Interviewer: The binder covers a surface of helices and loops on the transcription antitermination factor NusB from Erysipelothrix sp.

The target sequence is: MIRQNERENAMIYLYQMLVKAEAKIEDILGDDGLLSDDFSGVIDNVLENIRNYRTLLDQQLIDWTFERLGFIEQAILLLALAEQKVLDTPKSVIIDEAIILSKKFSDEDSYKLVNATLDKVIQ

The starting minibinder is: MIEALKKLLKDLADFFEEQQKKVRENKSLSKEEKKEISQQKLKIMIYILNAIDKVIRALERAQ

Backbone model:
Amino acid sequence: MIRQNERENAMIYLYQMLVKAEAKIEDILGDDGLLSDDFSGVIDNVLENIRNYRTLLDQQLIDWTFERLGFIEQAILLLALAEQKVLDTPKSVIIDEAIILSKKFSDEDSYKLVNATLDKVIQ
Amino acid sequence: MIEALKKLLKDLADFFEEQQKKVRENKSLSKEEKKEISQQKLKIMIYILNAIDKVIRALERAQ
């Protein structure tokens, strides 16, 4: 429950950052406990590595480039990669949570792309 | 029309940032009320912005 809300809030900030590059975490999420230290670190990892993550994801997508994905799918994929690096969350948990976010916020079939892509890129 | 929608997407993102600021600065709200209202607005924001993003992507595909 608590981790699910933190993943949602982290994804929403990443979404805003993808829409407008100047978005600041404090302007979107504030400092009122919407994001834990763990997921603040995950976001920092995305921001530091976003170019590398885009390249990695672009190589593994089938029939798509990363930039053609909707911003929701982009945010979910970036979050999952960064969570693996920062928190050592098990692969199955990362994928399951990404599918939950995809089903909640994206198209009914988007979870298939998310699942297939993360299965290939998460170690 | 694609460029106008992209501008609308960014303008709405700015609007929701300002709404979040107004919630944070509202002294009539408790800390728990601010958190709940802010989270509700974030969910509303993401559904609206994503709907526009989907339209933009569909139009780009049709070209």
């Amino acid at each position: 429950m608590i981790r699910q809300n933190e993943r949602e809030n982290a994804m929403i900030y990443l979404y805003q950052m993808l829409v407008k590059a100047e978005a600041k975490i404090e302007d979107i999420l504030g400092d009122d406990g919407l994001l834990s230290d763990d997921f603040s670190g995950v976001i920092d990892n995305v921001l530091e590595n976003i170019r590398n993550y885009r390249t990695l994801l672009d190589q593994q997508l089938i029939d798509w480039t990363f930039e053609r994905l909707g911003f929701i799918e982009q945010a979910i994929l970036l979050l999952a990669l960064a969570e693996q690096k920062v928190l050592d969350t098990p692969k199955s948990v990362i994928i399951d949570e990404a599918i939950i976010l995809s089903k909640k916020f994206s198209d009914e079939d988007s979870y298939k792309l998310v699942n297939a892509t993360l299965d290939k890129v998460i170690q | 029309m694609i460029e106008a929608l992209k501008k609308l997407l960014k303008d709405l993102a700015d609007f929701f940032e300002e709404q979040q600021k107004k919630v944070r600065e509202n002294k009539s709200l408790s800390k728990e009320e601010k958190k709940e209202i802010s989270q509700q607005k974030l969910k509303i924001m993401i559904y609206i912005l994503n709907a526009i993003d989907k339209v933009i992507r569909a139009l780009e595909r049709a070209q």

How do they fit together?

Designer: All structures and binding changes here come from a prediction model, not from measurement. The binder's first helix lies along target Val19, Lys20, Asp27 and Ile28. Its second runs from target Leu34 across Ile12, Tyr15 and Phe105 to the loop before Phe71. Each change is made on the template, the best design so far.

Interviewer: Binder Arg57, in the second helix, hydrogen-bonds to the backbone of target Glu67 and Leu69 and rests on Gly70. Does Arg57Tyr compromise binding?

Designer: Yes, predicted binding is weaker. No reliable placement emerges, so there are no new contacts to explain it.

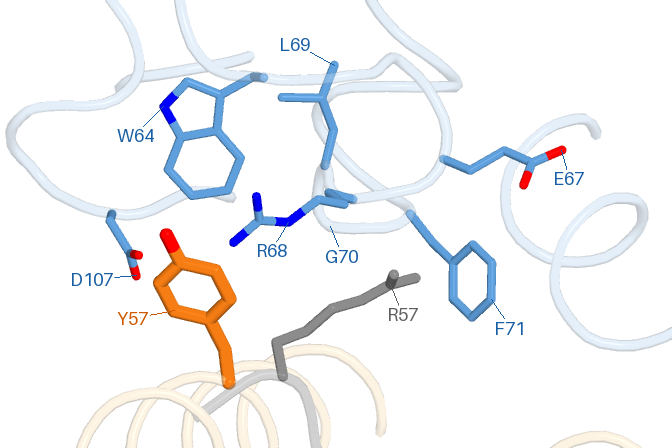
Arg57Tyr near target Glu67, Leu69 and Gly70, with the old side chain gray, the new one orange and target residues blue. Throughout, dashed lines are the polar contacts of just the one model drawn; a bond that most other predictions lack is treated as absent in the text.

Interviewer: Binder Ser38, in the second helix, only grazes target Leu34. Would Ser38Ile hurt the grip?

Designer: No, it is predicted to improve it, and this becomes the template. Isoleucine packs against target Asp32 and Leu34, while binder Arg24 gains a salt bridge to Asp32. The larger nonpolar side chain probably fills space that serine leaves open.

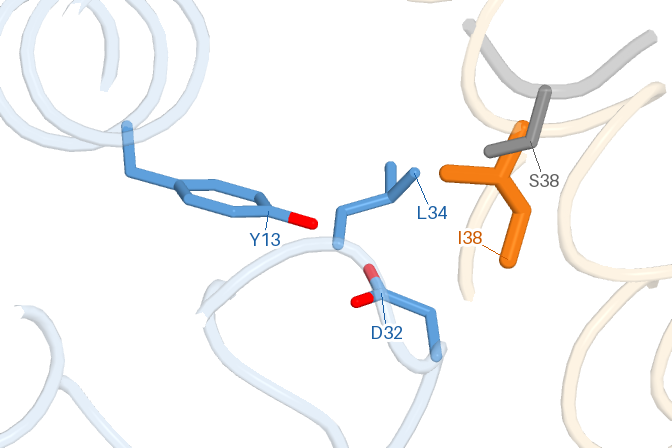
Ser38Ile beside target Tyr13, Asp32 and Leu34.

Interviewer: Binder Asp53, in the second helix, touches target Phe71 and hydrogen-bonds to its backbone. Does Asp53Leu weaken or strengthen the grip?

Designer: It weakens the predicted grip greatly, leaving the binder's position uncertain. Leucine's side chain cannot accept a hydrogen bond, so it may leave that backbone without a partner.

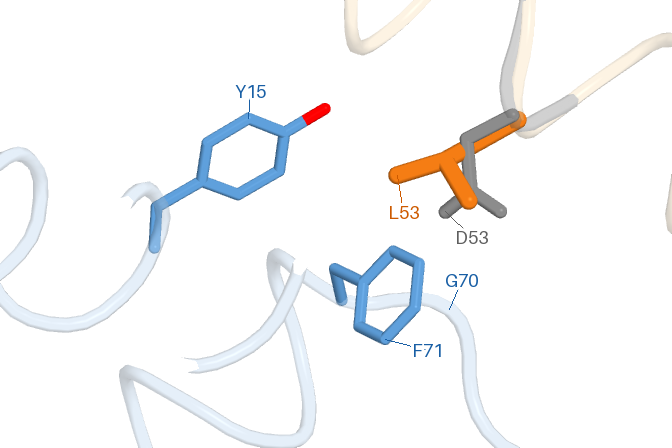
Asp53Leu laid onto the template's pose, with target Tyr15, Gly70 and Phe71.

Interviewer: Binder Leu9, in the first helix, contacts target Val19 and Phe71, and binder Arg57 holds the nearby loop. Is binding better or worse after Leu9Trp with Arg57Asn?

Designer: Far worse in the prediction, with no dependable arrangement. Tryptophan may be too bulky, or the loss of arginine may matter, but the pair cannot be separated.

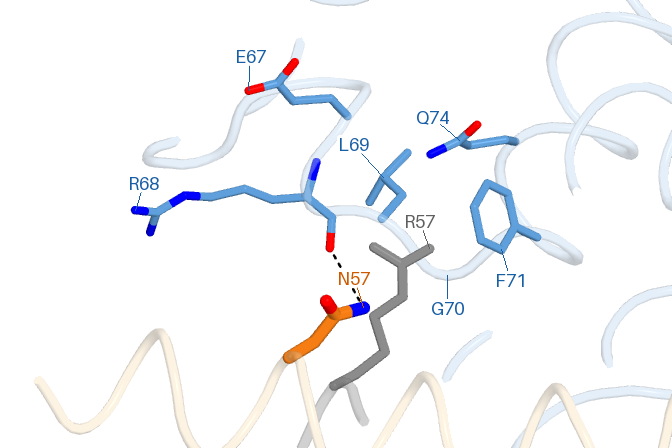
Arg57Asn near target Glu67, Leu69 and Phe71.

Interviewer: Binder Asn50, in the second helix, touches target Ile72 and makes backbone-mediated hydrogen bonds with Tyr15 and Phe105. Does Asn50Met compromise binding?

Designer: Yes, modelled binding falls. Methionine lies against target Phe105 but makes neither bond, which suggests this site prefers a polar group.

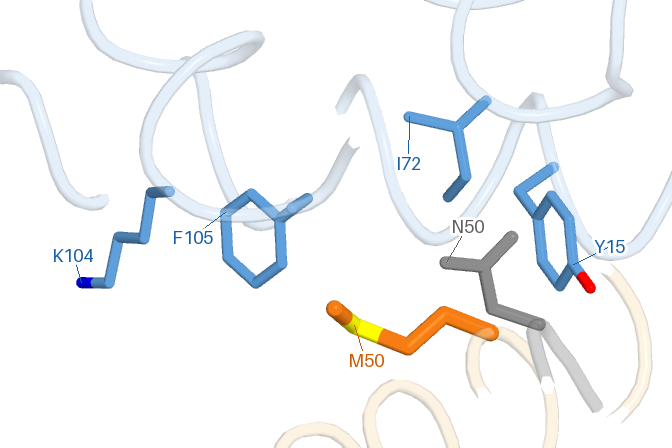
Asn50Met among target Tyr15, Ile72 and Phe105.

Interviewer: Binder Glu17, in the first helix, forms a salt bridge with target Lys20 and touches Ile28. Would Glu17Ile hurt the grip?

Designer: No, the predicted grip improves, and the template takes the change. Isoleucine nestles against target Lys20, Asp27 and Ile28. Nonpolar packing, and removing a negative charge near Asp27, plausibly outweigh the lost bridge.

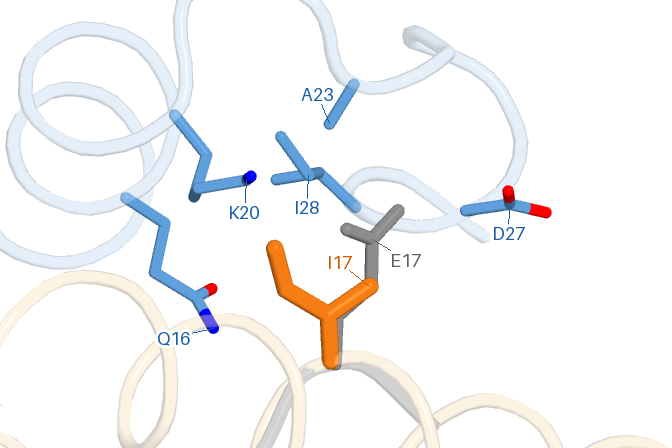
Glu17Ile beside target Lys20, Asp27 and Ile28.

Interviewer: Binder Lys21, in the first helix, pairs with target Asp27, and binder Asn50 still meets target Tyr15, Ile72 and Phe105. Does Lys21Gln with Asn50Phe weaken or strengthen binding?

Designer: It weakens computed binding. Glutamine hardly reaches Asp27, and phenylalanine contacts target Ile72, Phe105 and Ser106 without hydrogen bonds. Either loss of polar contact could be responsible.

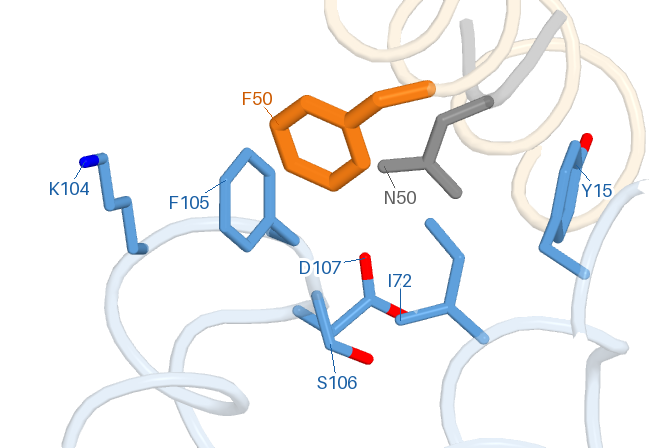
Asn50Phe among target Ile72, Phe105 and Ser106.

Interviewer: Binder Asp14, in the first helix, lies against target Lys20 in a salt bridge. Is binding better or worse after Asp14Asn?

Designer: Worse, according to the prediction. Asparagine is similar in size and keeps the contact but loses the bridge, so the charge seems to matter.

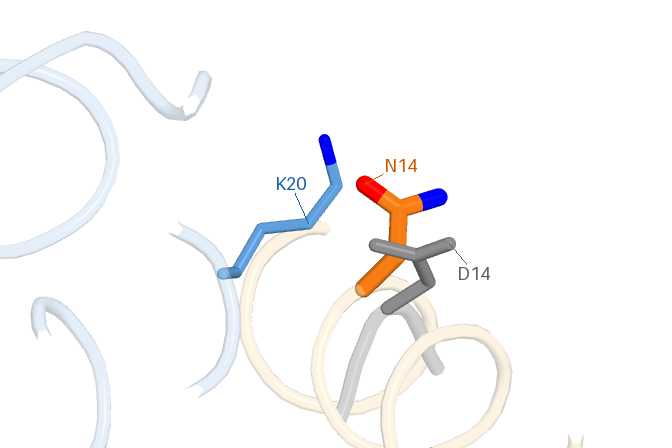
Asp14Asn beside target Lys20.

Interviewer: Binder Arg24, in the first helix, bonds to the backbone of target Asp27 and Ile28, touches Gly30 and pairs with Asp32. Does Arg24Glu compromise binding?

Designer: Yes, it is predicted to. Glutamate still touches Gly30, but cannot donate those hydrogen bonds and sits close to Asp32, which probably repels it.

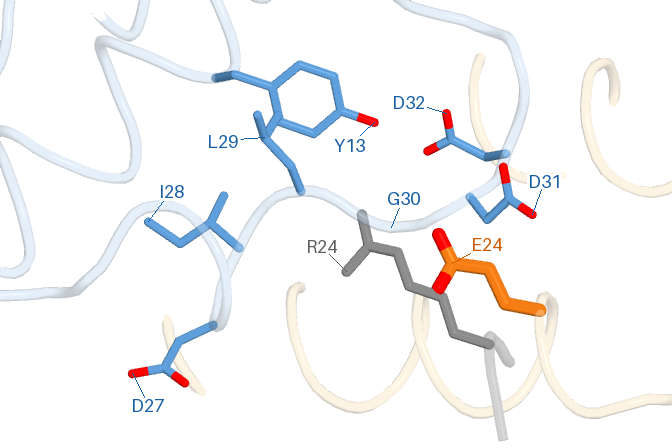
Arg24Glu near target Asp27, Ile28, Gly30 and Asp32.

Interviewer: Binder Lys43, in the second helix, has no consistent target partner. Would Lys43Asn hurt the grip?

Designer: No, binding is expected to hold steady. Asparagine just brushes target Ile12, so little seems gained or lost. The template keeps lysine.

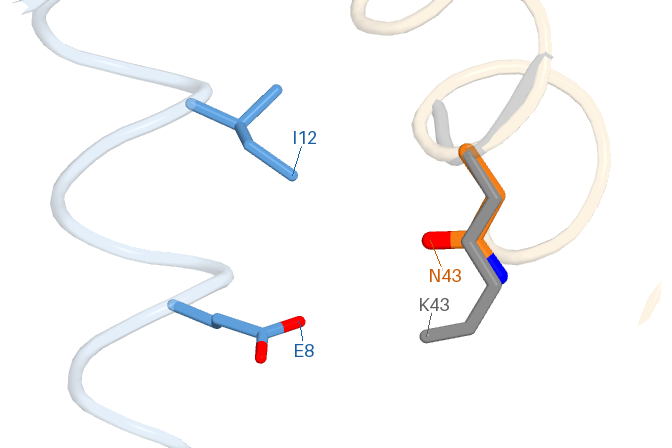
Lys43Asn near target Glu8 and Ile12.

Interviewer: Binder Lys10, in the first helix, skims target Val19 and Lys20, while binder Asp53 bonds to target Phe71. Does Lys10Gln with Asp53Glu weaken or strengthen the grip?

Designer: It strengthens the predicted grip, and both carry forward. Glutamine hydrogen-bonds to Lys20 and the Val19 backbone, while glutamate preserves the Phe71 contacts. The new bonds may help, though neither change is tested alone.

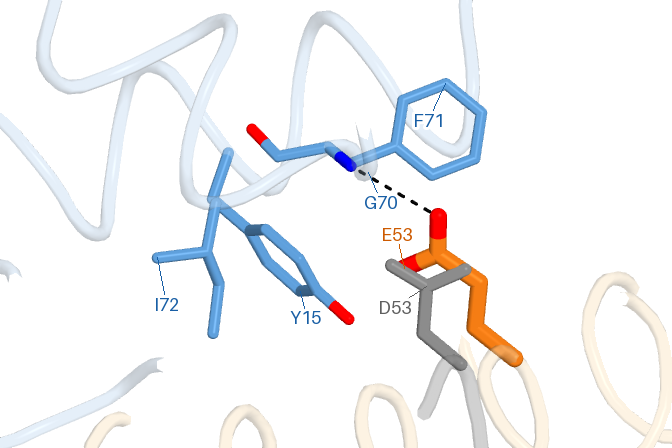
Asp53Glu beside target Tyr15, Phe71 and Ile72.

Interviewer: Binder Arg57 now bonds to the backbone of target Arg68 and Leu69. Is binding better or worse after Arg57Lys?

Designer: Neither, it is predicted to be similar, and arginine stays. Lysine scarcely contacts the loop, so a flexible, positive side chain may matter more than those particular bonds.

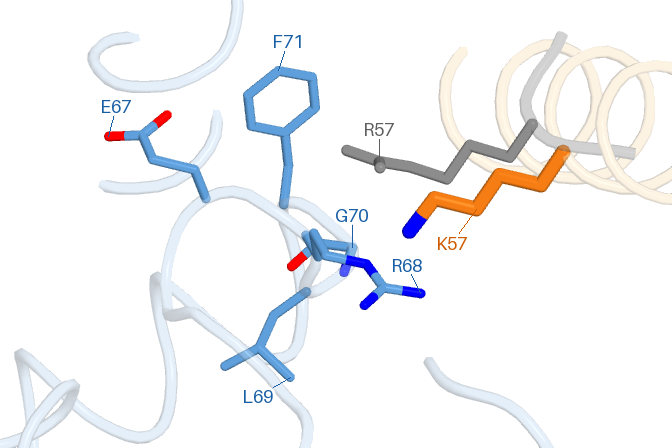
Arg57Lys near target Arg68, Leu69 and Gly70.

Interviewer: Binder Gln39, in the second helix, hydrogen-bonds to target Asn9 and touches Leu34. Does Gln39Arg compromise binding?

Designer: No, it matches the template in the model and is not kept. Arginine retains both contacts and pairs with target Glu8, but binder Lys43 loses its recently gained bridge to that residue. The exchange may cancel out.

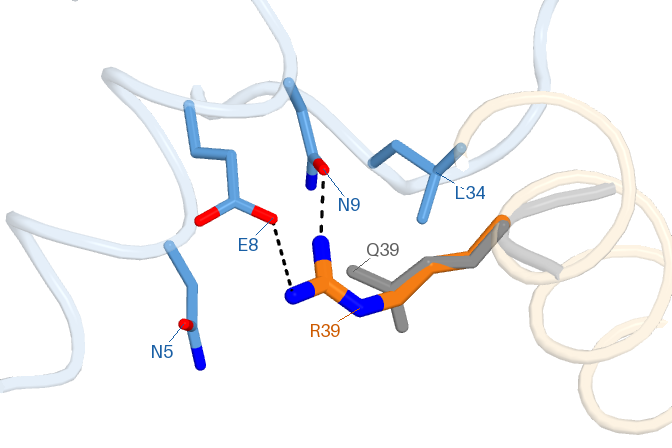
Gln39Arg beside target Glu8, Asn9 and Leu34.

Interviewer: Binder Asn50 still bonds to target Tyr15 and Phe105 and touches Ile72. Would Asn50His hurt the grip?

Designer: No, predicted binding holds steady, and asparagine stays. Histidine keeps both bonds and adds contact with target Ser106, consistent with a preference for polar side chains here.

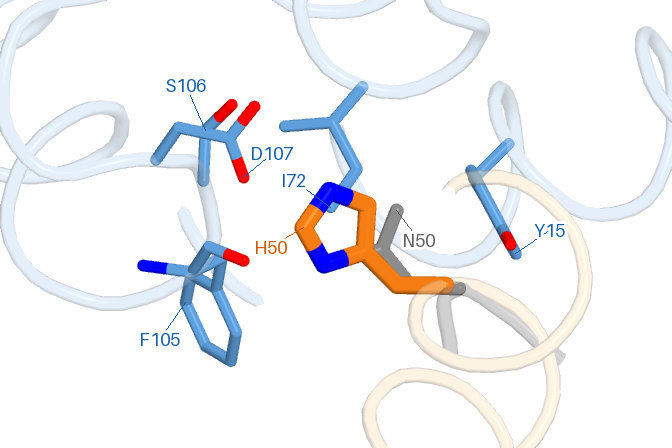
Asn50His among target Tyr15, Ile72, Phe105 and Ser106.

Interviewer: Binder Arg24 still holds the backbone of target Asp27 and Ile28 and pairs with Asp32. Does Arg24Phe weaken or strengthen the grip?

Designer: It weakens the modelled grip sharply. The ring contacts target Ile28, Leu29, Gly30 and Leu34, but packing apparently cannot replace arginine's hydrogen bonds and charge along this acidic stretch.

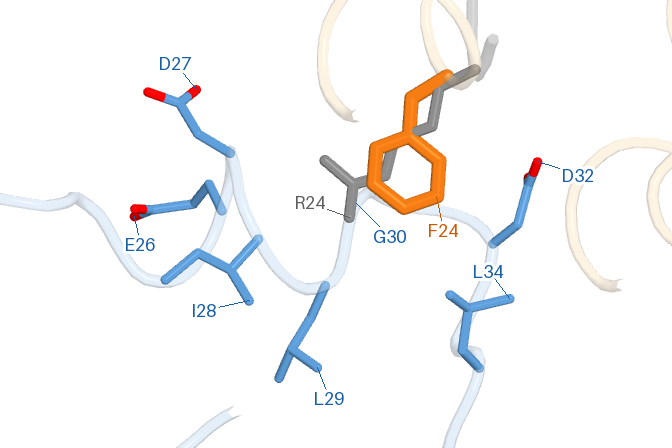
Arg24Phe near target Ile28, Leu29, Gly30 and Leu34.

Interviewer: Binder Gln20, in the first helix, bonds to target Gln16 and the Ile28 backbone. Binder Lys35, in the second, rests on target Gly33 and Leu34. Is binding better or worse after Gln20Arg with Lys35Arg?

Designer: Neither, the prediction is about the same, so the template stands. Each arginine repeats its predecessor's contacts, which may explain why.

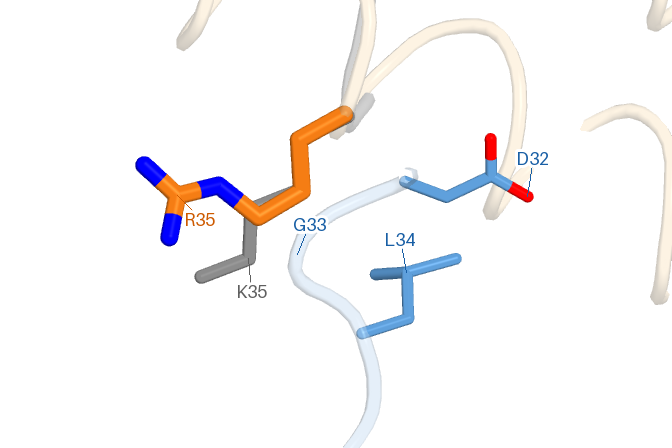
Lys35Arg beside target Asp32, Gly33 and Leu34.

Interviewer: Binder Ile46, in the second helix, sits among target Met11, Ile12, Tyr15, Ile72 and Phe105, and binder Gln20 bonds to target Gln16 and Ile28. Does Gln20Arg with Ile46Leu compromise binding?

Designer: No, it is a predicted improvement, and both enter the template. Arginine keeps glutamine's bonds, and leucine keeps every neighbor except Met11. Binder Ala13 and Ile17 gain contact with target Gln16, while binder Asn50 loses its bond to target Phe105. Leucine may fit this nonpolar patch better, but no design isolates it.

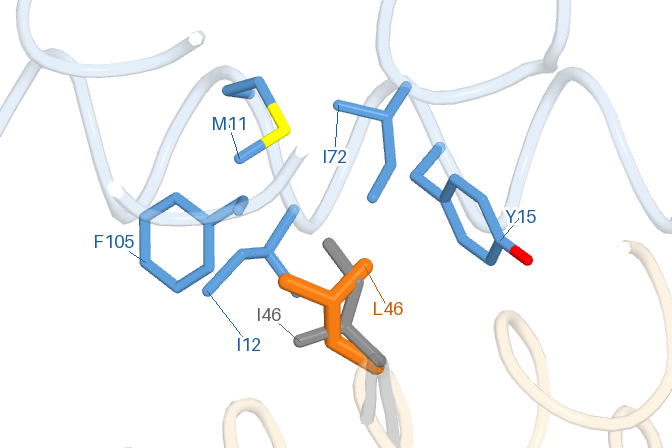
Ile46Leu among target Met11, Ile12, Tyr15, Ile72 and Phe105.

Interviewer: Binder Leu9 now touches target Val19, while binder Arg57 bonds to the backbone of target Leu69 and rests on Gly70. Would Leu9Met with Arg57Trp hurt the grip?

Designer: Yes, it is expected to weaken binding. Methionine reaches target Val19 and Phe71, but tryptophan finds no lasting contact. Losing the positive side chain would fit the earlier designs, although methionine could contribute.

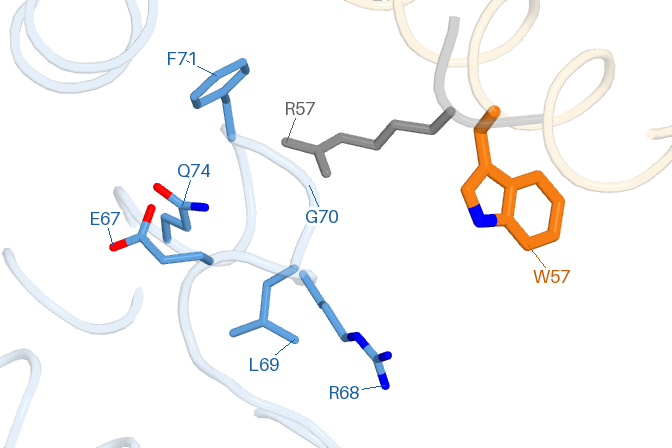
Arg57Trp near target Leu69, Gly70 and Phe71.

Interviewer: Which design is best overall?

Designer: The one carrying Lys10Gln, Glu17Ile, Gln20Arg, Ser38Ile, Ile46Leu and Asp53Glu. It is predicted to bind far better than the start, with a confidently modelled interface.

Its sequence is: MIEALKKLLQDLADFFIEQRKKVRENKSLSKEEKKEIIQQKLKIMLYILNAIEKVIRALERAQ

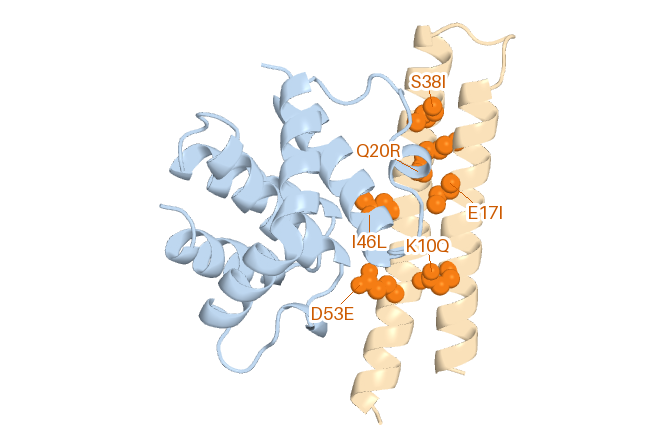
The whole final complex, with the target pale blue, the binder pale orange and side chains that differ from the start as orange spheres.

Interviewer: What does this target want from a binder?

Designer: The predictions favor a nonpolar center, with binder Leu42, Leu46, Tyr47 and Leu49 covering target Ile12, Tyr15, Ile72 and Phe105. They also favor isoleucine at binder positions 17 and 38, against target Ile28 and Leu34 respectively.

Around that packing, they favor matched polar groups: binder Arg24 for the target's backbone and Asp32, binder Asp14 for target Lys20, and an acidic residue at binder position 53 for the backbone of target Phe71. Binder position 50 accepts asparagine or histidine, and 57 accepts arginine or lysine. Binder Gln10 and Arg20 hydrogen-bond to the target's backbone, though each is supported only as part of a pair.

The predictions argue against neutralizing binder position 14, reversing the charge at 24, or putting large hydrophobic side chains at 24, 50, 53 or 57. At 24 and 50 such side chains still touch the target, yet the designs fare worse.